Interviewer: The target is a DUF6265 domain-containing protein from an Ignavibacteria bacterium: MAEIIIILAKLLGVWEGIQGSGIYHEEWRRLSNNLLEGRAYMVKKGEIINPENLKIVIEDDEVYYVADVSHNEAPVRFRMTSFSETILVFENPSHDFPQKITYDLAEEGWLKAVIEAEREGKIRKVEFRLKKTD

The starting binder is a nanobody, numbered sequentially along its chain: EVQLQASGGGLVQPGGSLRLSCAASGIRLIFYDVSWYRQAPGKQREVVATIGDTGGTNYQDSVEGRFTISRDMAKNTVYLQMNSLKPEDTAVYFCNAETFGKILKNYWGQGTQVTVSS

How does it sit?

Designer: In CDR3, K102 forms salt bridges with target E26 and E52, F100, I103 and L104 cover largely hydrophobic surface, and T99 hydrogen-bonds to target N50. In CDR1, R28 pairs with target E47, and F31 lies against target K44, E47 and I49. In CDR2, D53 pairs with target K44. All structures and outcomes here are computed, with no experimental confirmation.

Interviewer: Would ordering F31->D + K102->R give me a better binder?

Designer: No, a far worse one is predicted. The substitutions replace an aromatic contact with an acid and enlarge the cation between target E26 and E52. The variant has no reliable placement, so contacts cannot say why it fails.

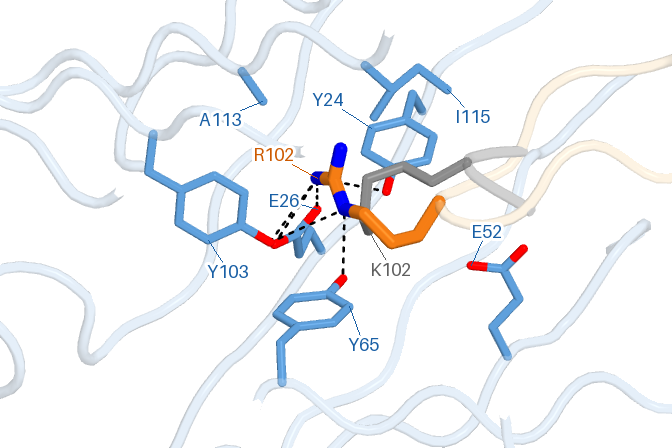
K102->R, with the old side chain gray, the new one orange, and target residues including Y24, E26 and E52 blue. Dashes in these pictures mark polar contacts in a single prediction; the text follows the consensus of the predictions, so the two can differ.

Interviewer: How do you rate F31->D + T99->L?

Designer: Beneficial to predicted binding, so it becomes the reference, the design that further substitutions build on. D31 gives up packing against target E47 but keeps K44 and I49, adding a backbone hydrogen bond with K44. L99 still rests against target N50, without threonine's hydrogen bond. Elsewhere, binder D53 and T54 gain contacts on the target's G20 and S21 loop, while K102 loses some, including its salt bridge to target E52. The fit seems to shift, and neither substitution alone can be credited.

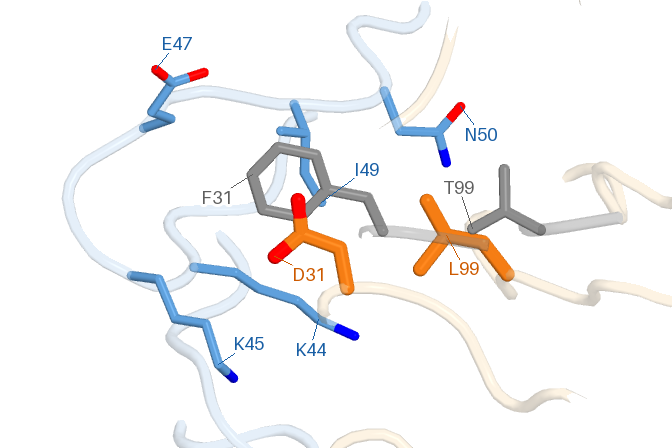
F31->D + T99->L beside target K44, E47, I49 and N50.

Interviewer: Would L99->V + L104->Y be preferred over that reference?

Designer: No, the reference is predicted to bind far better. Valine shortens the side chain touching target N50, and tyrosine adds bulk where L104 pairs its backbone with target F97. Either might disturb CDR3, but no dependable structure shows how.

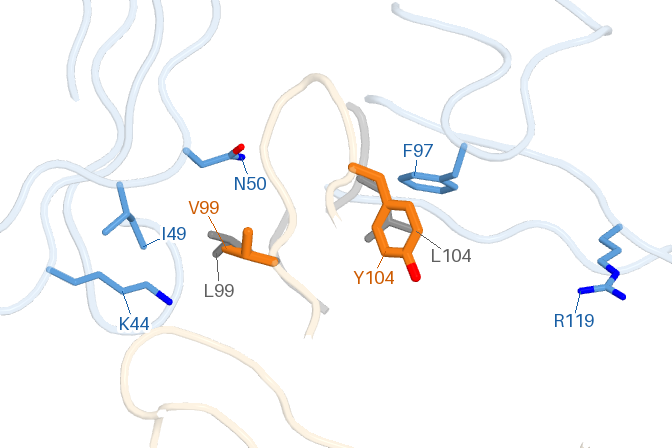
L104->Y + L99->V near target N50 and F97.

Interviewer: Does D53->P + E98->K + L99->V + K102->I give better affinity?

Designer: No, far poorer modelled affinity, with no settled docking. In the reference, D53 pairs with target K44, E98 with target R119 and R124, and K102 with target E26. Removing two of those charges and reversing another plausibly undoes the electrostatic match.

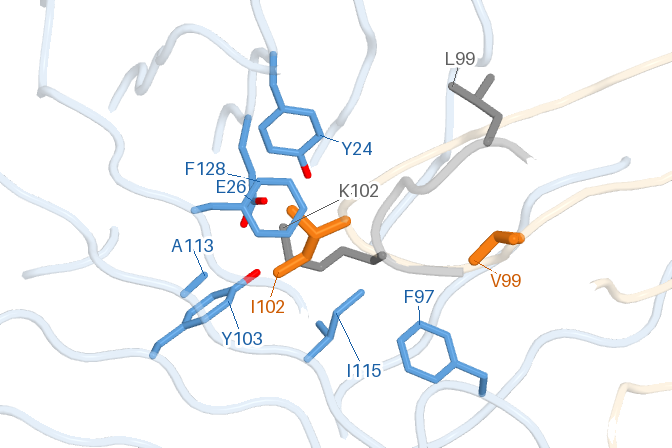
K102->I + L99->V, with target Y24, E26 and Y103.

Interviewer: How would you classify L99->E + N106->S?

Designer: Strongly affinity-reducing, by prediction. Binder N106 only grazes target R119, whereas L99 lies against target N50. An acid may be unwelcome there, though the placement is uncertain and the substitutions cannot be separated.

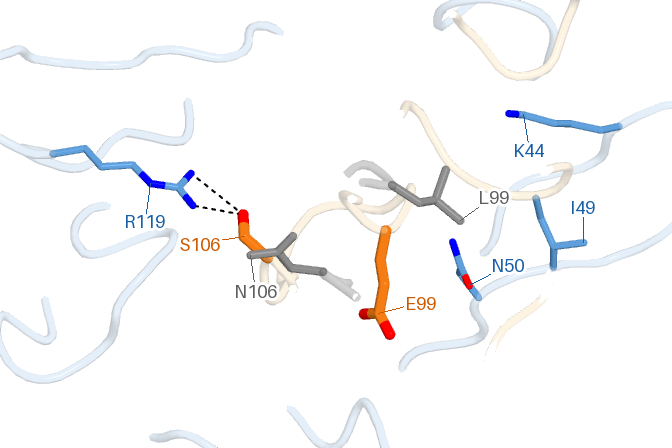
L99->E + N106->S near target N50 and R119.

Interviewer: Is I30->V + D31->S + F100->S + L104->F likely to gain or lose affinity?

Designer: It is expected to lose a great deal. Serine cannot replace the F100 ring spanning target F97, R124 and V126. Yet L104's packing and the CDR1 residues beside target K44 and K45 change too, and no clear complex emerges to divide the blame.

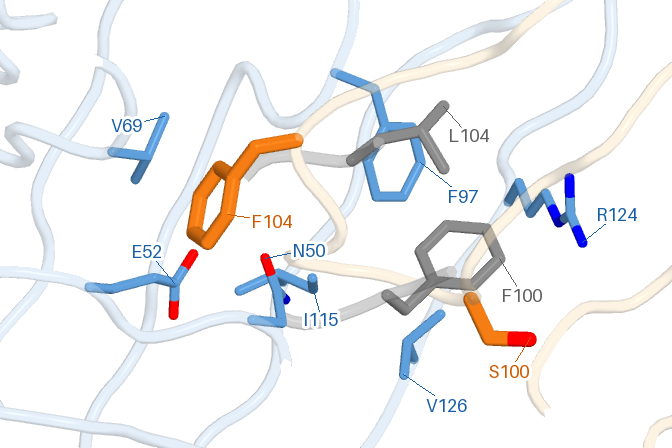
F100->S + L104->F laid onto the earlier design's pose, near target F97, R124 and V126.

Interviewer: Would R28->T + L99->I + G101->E + K102->R be a better binder to order?

Designer: No, it is predicted to be much worse. Binder G101 sits just within reach of target Y24, N50 and E52, so glutamate could bring crowding and charge repulsion. Threonine also has less reach toward target E47. Without a trustworthy pose, these remain inferences.

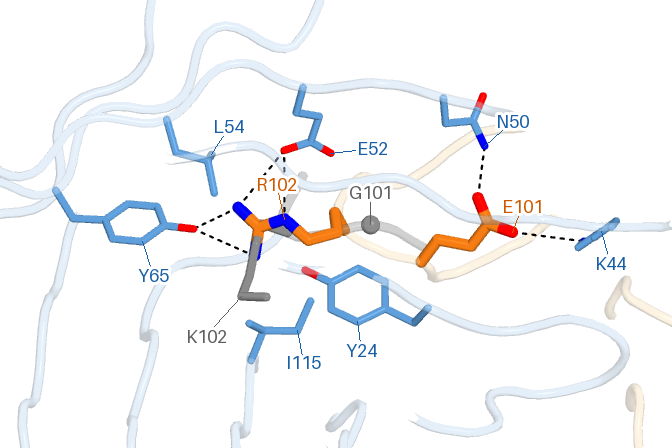
K102->R + G101->E among target Y24, N50, E52 and Y65.

Interviewer: What is your rating of D53->E + F100->V + K102->Y + N106->D?

Designer: Very harmful to computed binding, and the docking is unresolved. Tyrosine cannot keep K102's salt bridge to target E26, valine offers target F97 less surface, and glutamate may overshoot D53's hydrogen bonds with target S21.

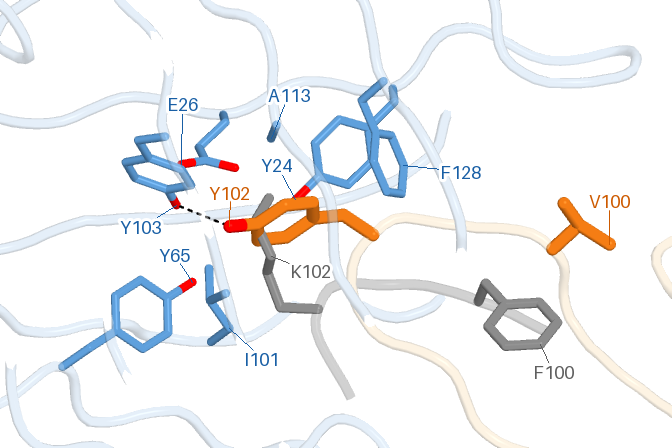
K102->Y + F100->V, with target Y24, E26, Y65 and F128.

Interviewer: Would R28->H + L99->F engage the target better than the reference?

Designer: No, the prediction strongly favors the reference. Rigid rings replace the flexible side chains lying against target E47 and N50. They may fit poorly, but the variant finds no convincing position, leaving the cause open.

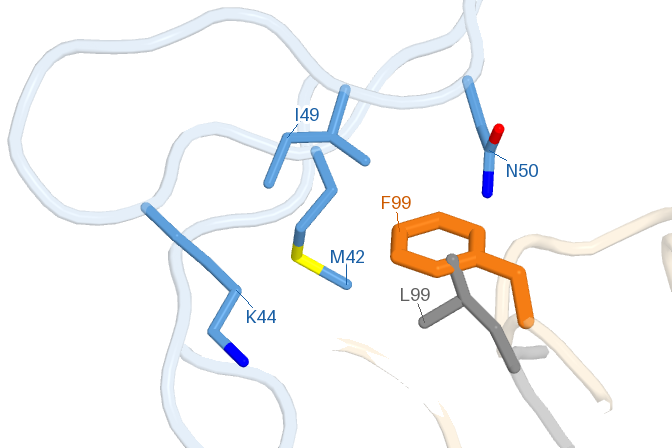
L99->F beside target M42, I49 and N50.

Interviewer: Does D31->E + D53->Q + F100->Y + L104->V improve affinity?

Designer: No, predicted affinity is far poorer. The substitutions look mild, but glutamine removes the charge pairing D53 with target K44, glutamate lengthens another K44 partner, and two side chains against target F97 change together. The modelled arrangement is too uncertain to single one out.

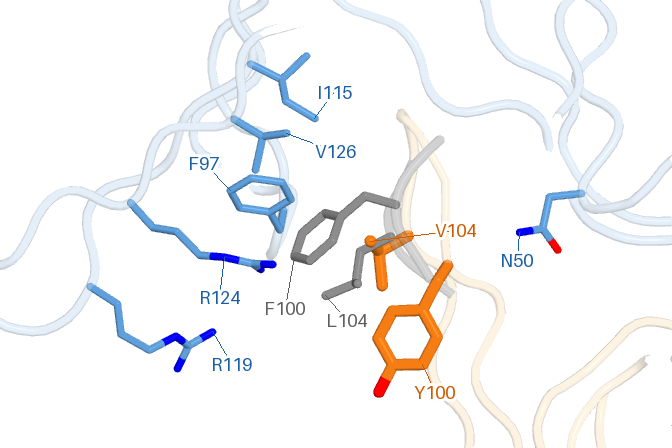
F100->Y + L104->V around target F97, R124 and V126.

Interviewer: Is D31->F + L99->F + K102->Y + K105->I enhancing, reducing or neutral for affinity?

Designer: Sharply reducing, as modelled. F31 regains target E47, F99 adds target M42 and I49, and I105 touches target V69 without lysine's hydrogen bond. Y102 packs broadly but trades the salt bridge with target E26 for a hydrogen bond, and binder I103 loses its backbone bond with target E52. Extra packing apparently does not repay the lost polar interactions.

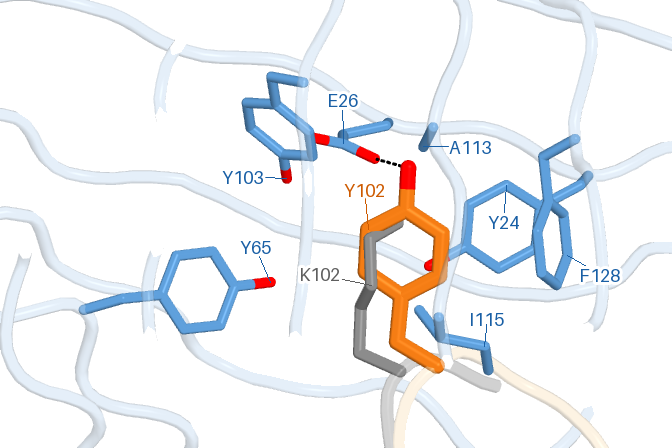
K102->Y among target Y24, E26, Y103, I115 and F128.

Interviewer: Should D31->S + D53->N + L99->S + K102->G gain affinity or lose it?

Designer: A large loss is predicted. Glycine removes the whole side chain reaching target Y24 and E26, asparagine cannot form a salt bridge with target K44, and S99 offers target N50 less surface. Those losses may explain why no firm binding mode appears.

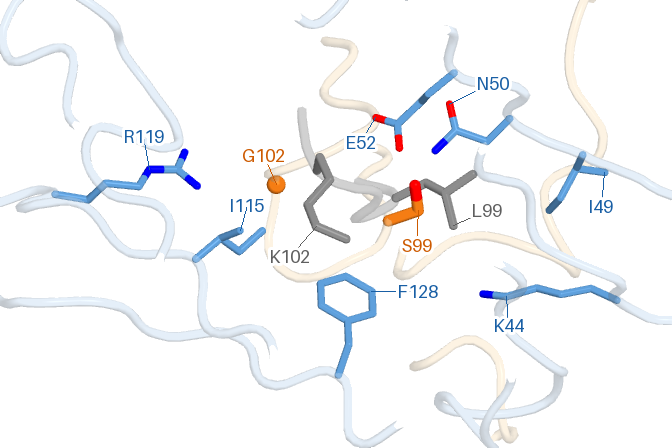
K102->G + L99->S laid onto the earlier design's pose, near target N50, E52 and I115.

Interviewer: Would I get a better binder by ordering F100->L + L104->N?

Designer: No, expect a far worse one. Both original side chains lean on target F97. Shrinking one and making the other polar probably weakens that hydrophobic patch, although the new contacts cannot be read reliably.

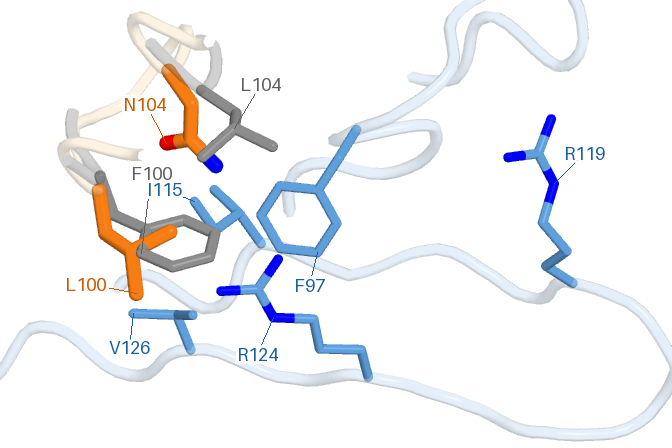
F100->L + L104->N near target F97, I115 and V126.

Interviewer: How does T54->K + E98->R + G101->L + L104->I rate?

Designer: Very harmful, the prediction says, with no well-defined complex. Arginine puts a positive charge where E98 pairs with target R119 and R124, suggesting repulsion. Added bulk could also matter, at binder position 54 against target G20 and S21, or at the closely surrounded glycine.

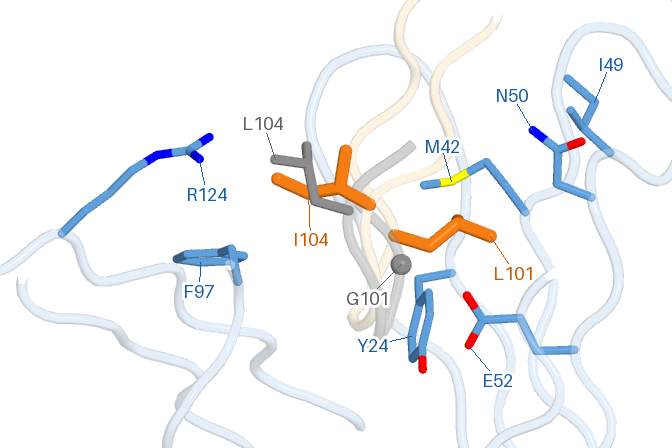
G101->L + L104->I, with target Y24, N50, E52 and F97.

Interviewer: Is D53->Y + K102->Y + I103->W + L104->Y preferable to the reference?

Designer: No, the reference is expected to bind much better. Aromatics replace the charged partners of target K44 and E26, and tryptophan may overfill the space binder I103 occupies among target A67, V69 and F78. No credible pose is available to check this.

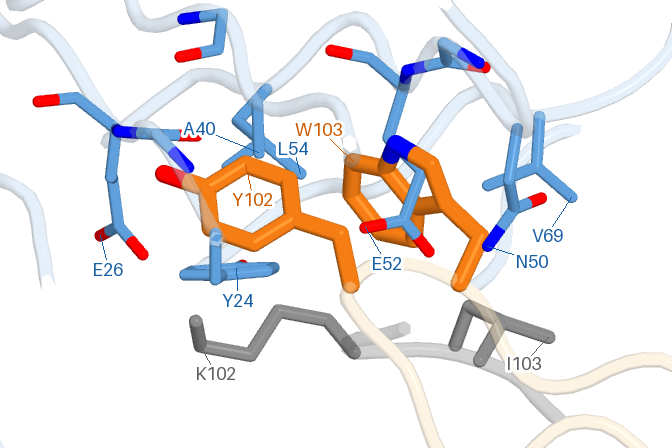
K102->Y + I103->W laid onto the earlier design's pose, near target Y24, E26, E52 and V69.

Interviewer: Does R28->K + F100->L + G101->D + L104->V have better affinity than the reference?

Designer: No, poorer predicted affinity. K28 makes a salt bridge with target E47, and V104 keeps leucine's contacts with target F97. However, L100 loses target F97 and merely brushes its surroundings, while D101 hydrogen-bonds to target N50 but sits near the like charge of target E52. Binder K102 and I103 both lose their backbone bonds with that glutamate, suggesting a displaced loop.

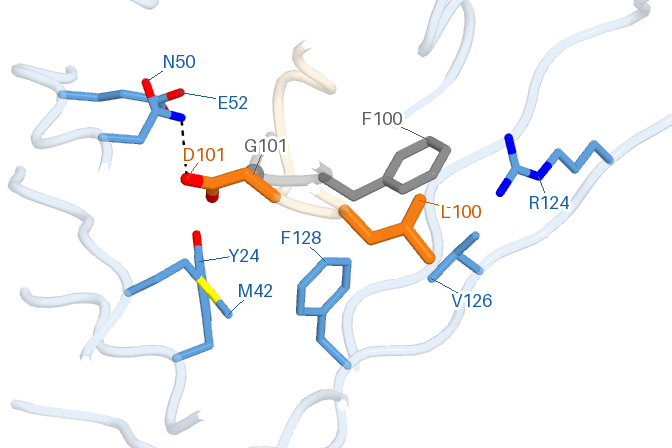
F100->L + G101->D near target Y24, N50, E52 and R124.

Interviewer: Would you expect R28->K + G52->L + F100->Y + K102->R to gain or lose affinity?

Designer: It is predicted to gain, and becomes the reference. K28 turns packing against target E47 into a salt bridge. Y100 keeps target F97 and V126 and hydrogen-bonds to target R124. R102 retains the salt bridge with target E26 and hydrogen-bonds to target Y24, Y65 and Y103, a tyrosine cluster that plausibly suits its flat group with several donors. Binder position 52 makes no lasting contact before or after. Since K102->R, F100->Y and R28->K each also appear in losing variants, the credit belongs to the combination.

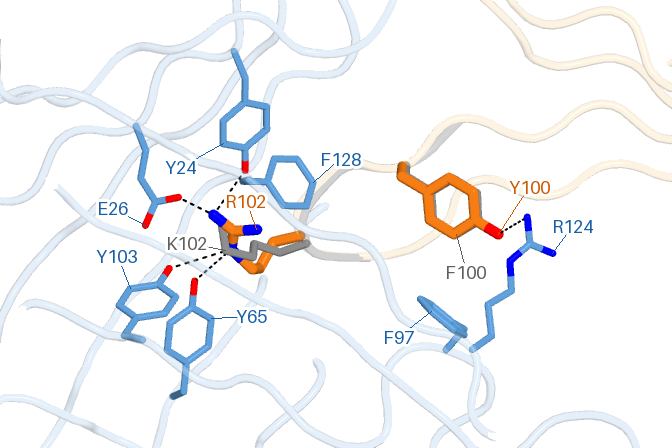
K102->R + F100->Y among target Y24, E26, Y65, Y103 and R124.

Interviewer: How do you classify K28->R + D31->Y + D53->E + R102->Y?

Designer: Strongly affinity-reducing in the prediction. Tyrosine cannot reproduce R102's charge pairing with target E26, and both binder partners of target K44 change as well. These are plausible causes, but the variant cannot be placed with confidence.

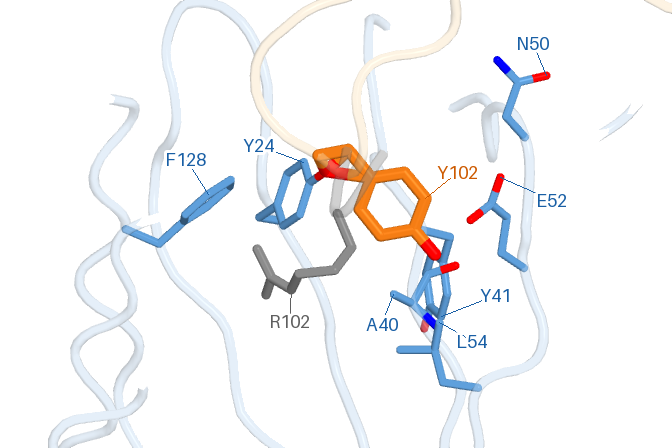
R102->Y near target Y24, N50, E52 and F128.

Interviewer: Which design is best overall?

Designer: The one carrying R28->K + F31->D + G52->L + T99->L + F100->Y + K102->R. It is predicted to bind far better than the start, with moderate confidence in its interface.

Its sequence is: EVQLQASGGGLVQPGGSLRLSCAASGIKLIDYDVSWYRQAPGKQREVVATILDTGGTNYQDSVEGRFTISRDMAKNTVYLQMNSLKPEDTAVYFCNAELYGRILKNYWGQGTQVTVSS

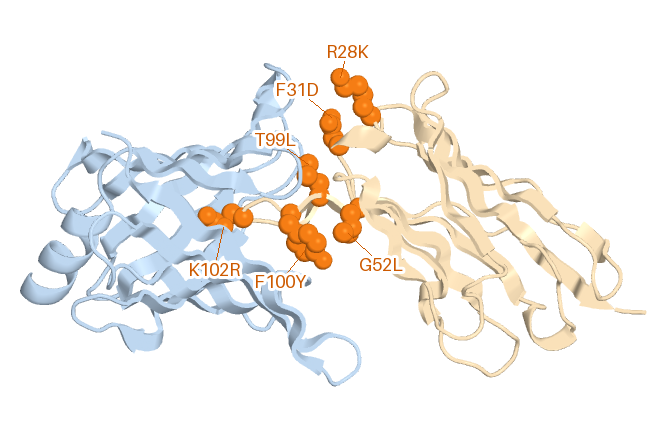
The final complex, with the target pale blue, the binder pale orange, and side chains that differ from the start as orange spheres.

Interviewer: What does this target want from a binder?

Designer: The predictions favor a long cation at binder position 102, reaching target E26 among the tyrosines, with arginine in the best combination. Around it they favor an aromatic at 100 against target F97 and V126, glycine at 101, and aliphatic residues at 103 and 104, whose backbones bond with target E52 and F97. Leucine at 99 rests against target N50.

Further out, they favor matched charges: a cation at 28 for target E47, aspartates at 31 and 53 beside target K44, and glutamate at 98 for target R119 and R124. They disfavor an uncharged 102, a smaller side chain at 100, acid or bulk at 101, charge reversal at 98, and replacing D53 or L104. Every variant changes several positions, so each preference is an inference from combinations.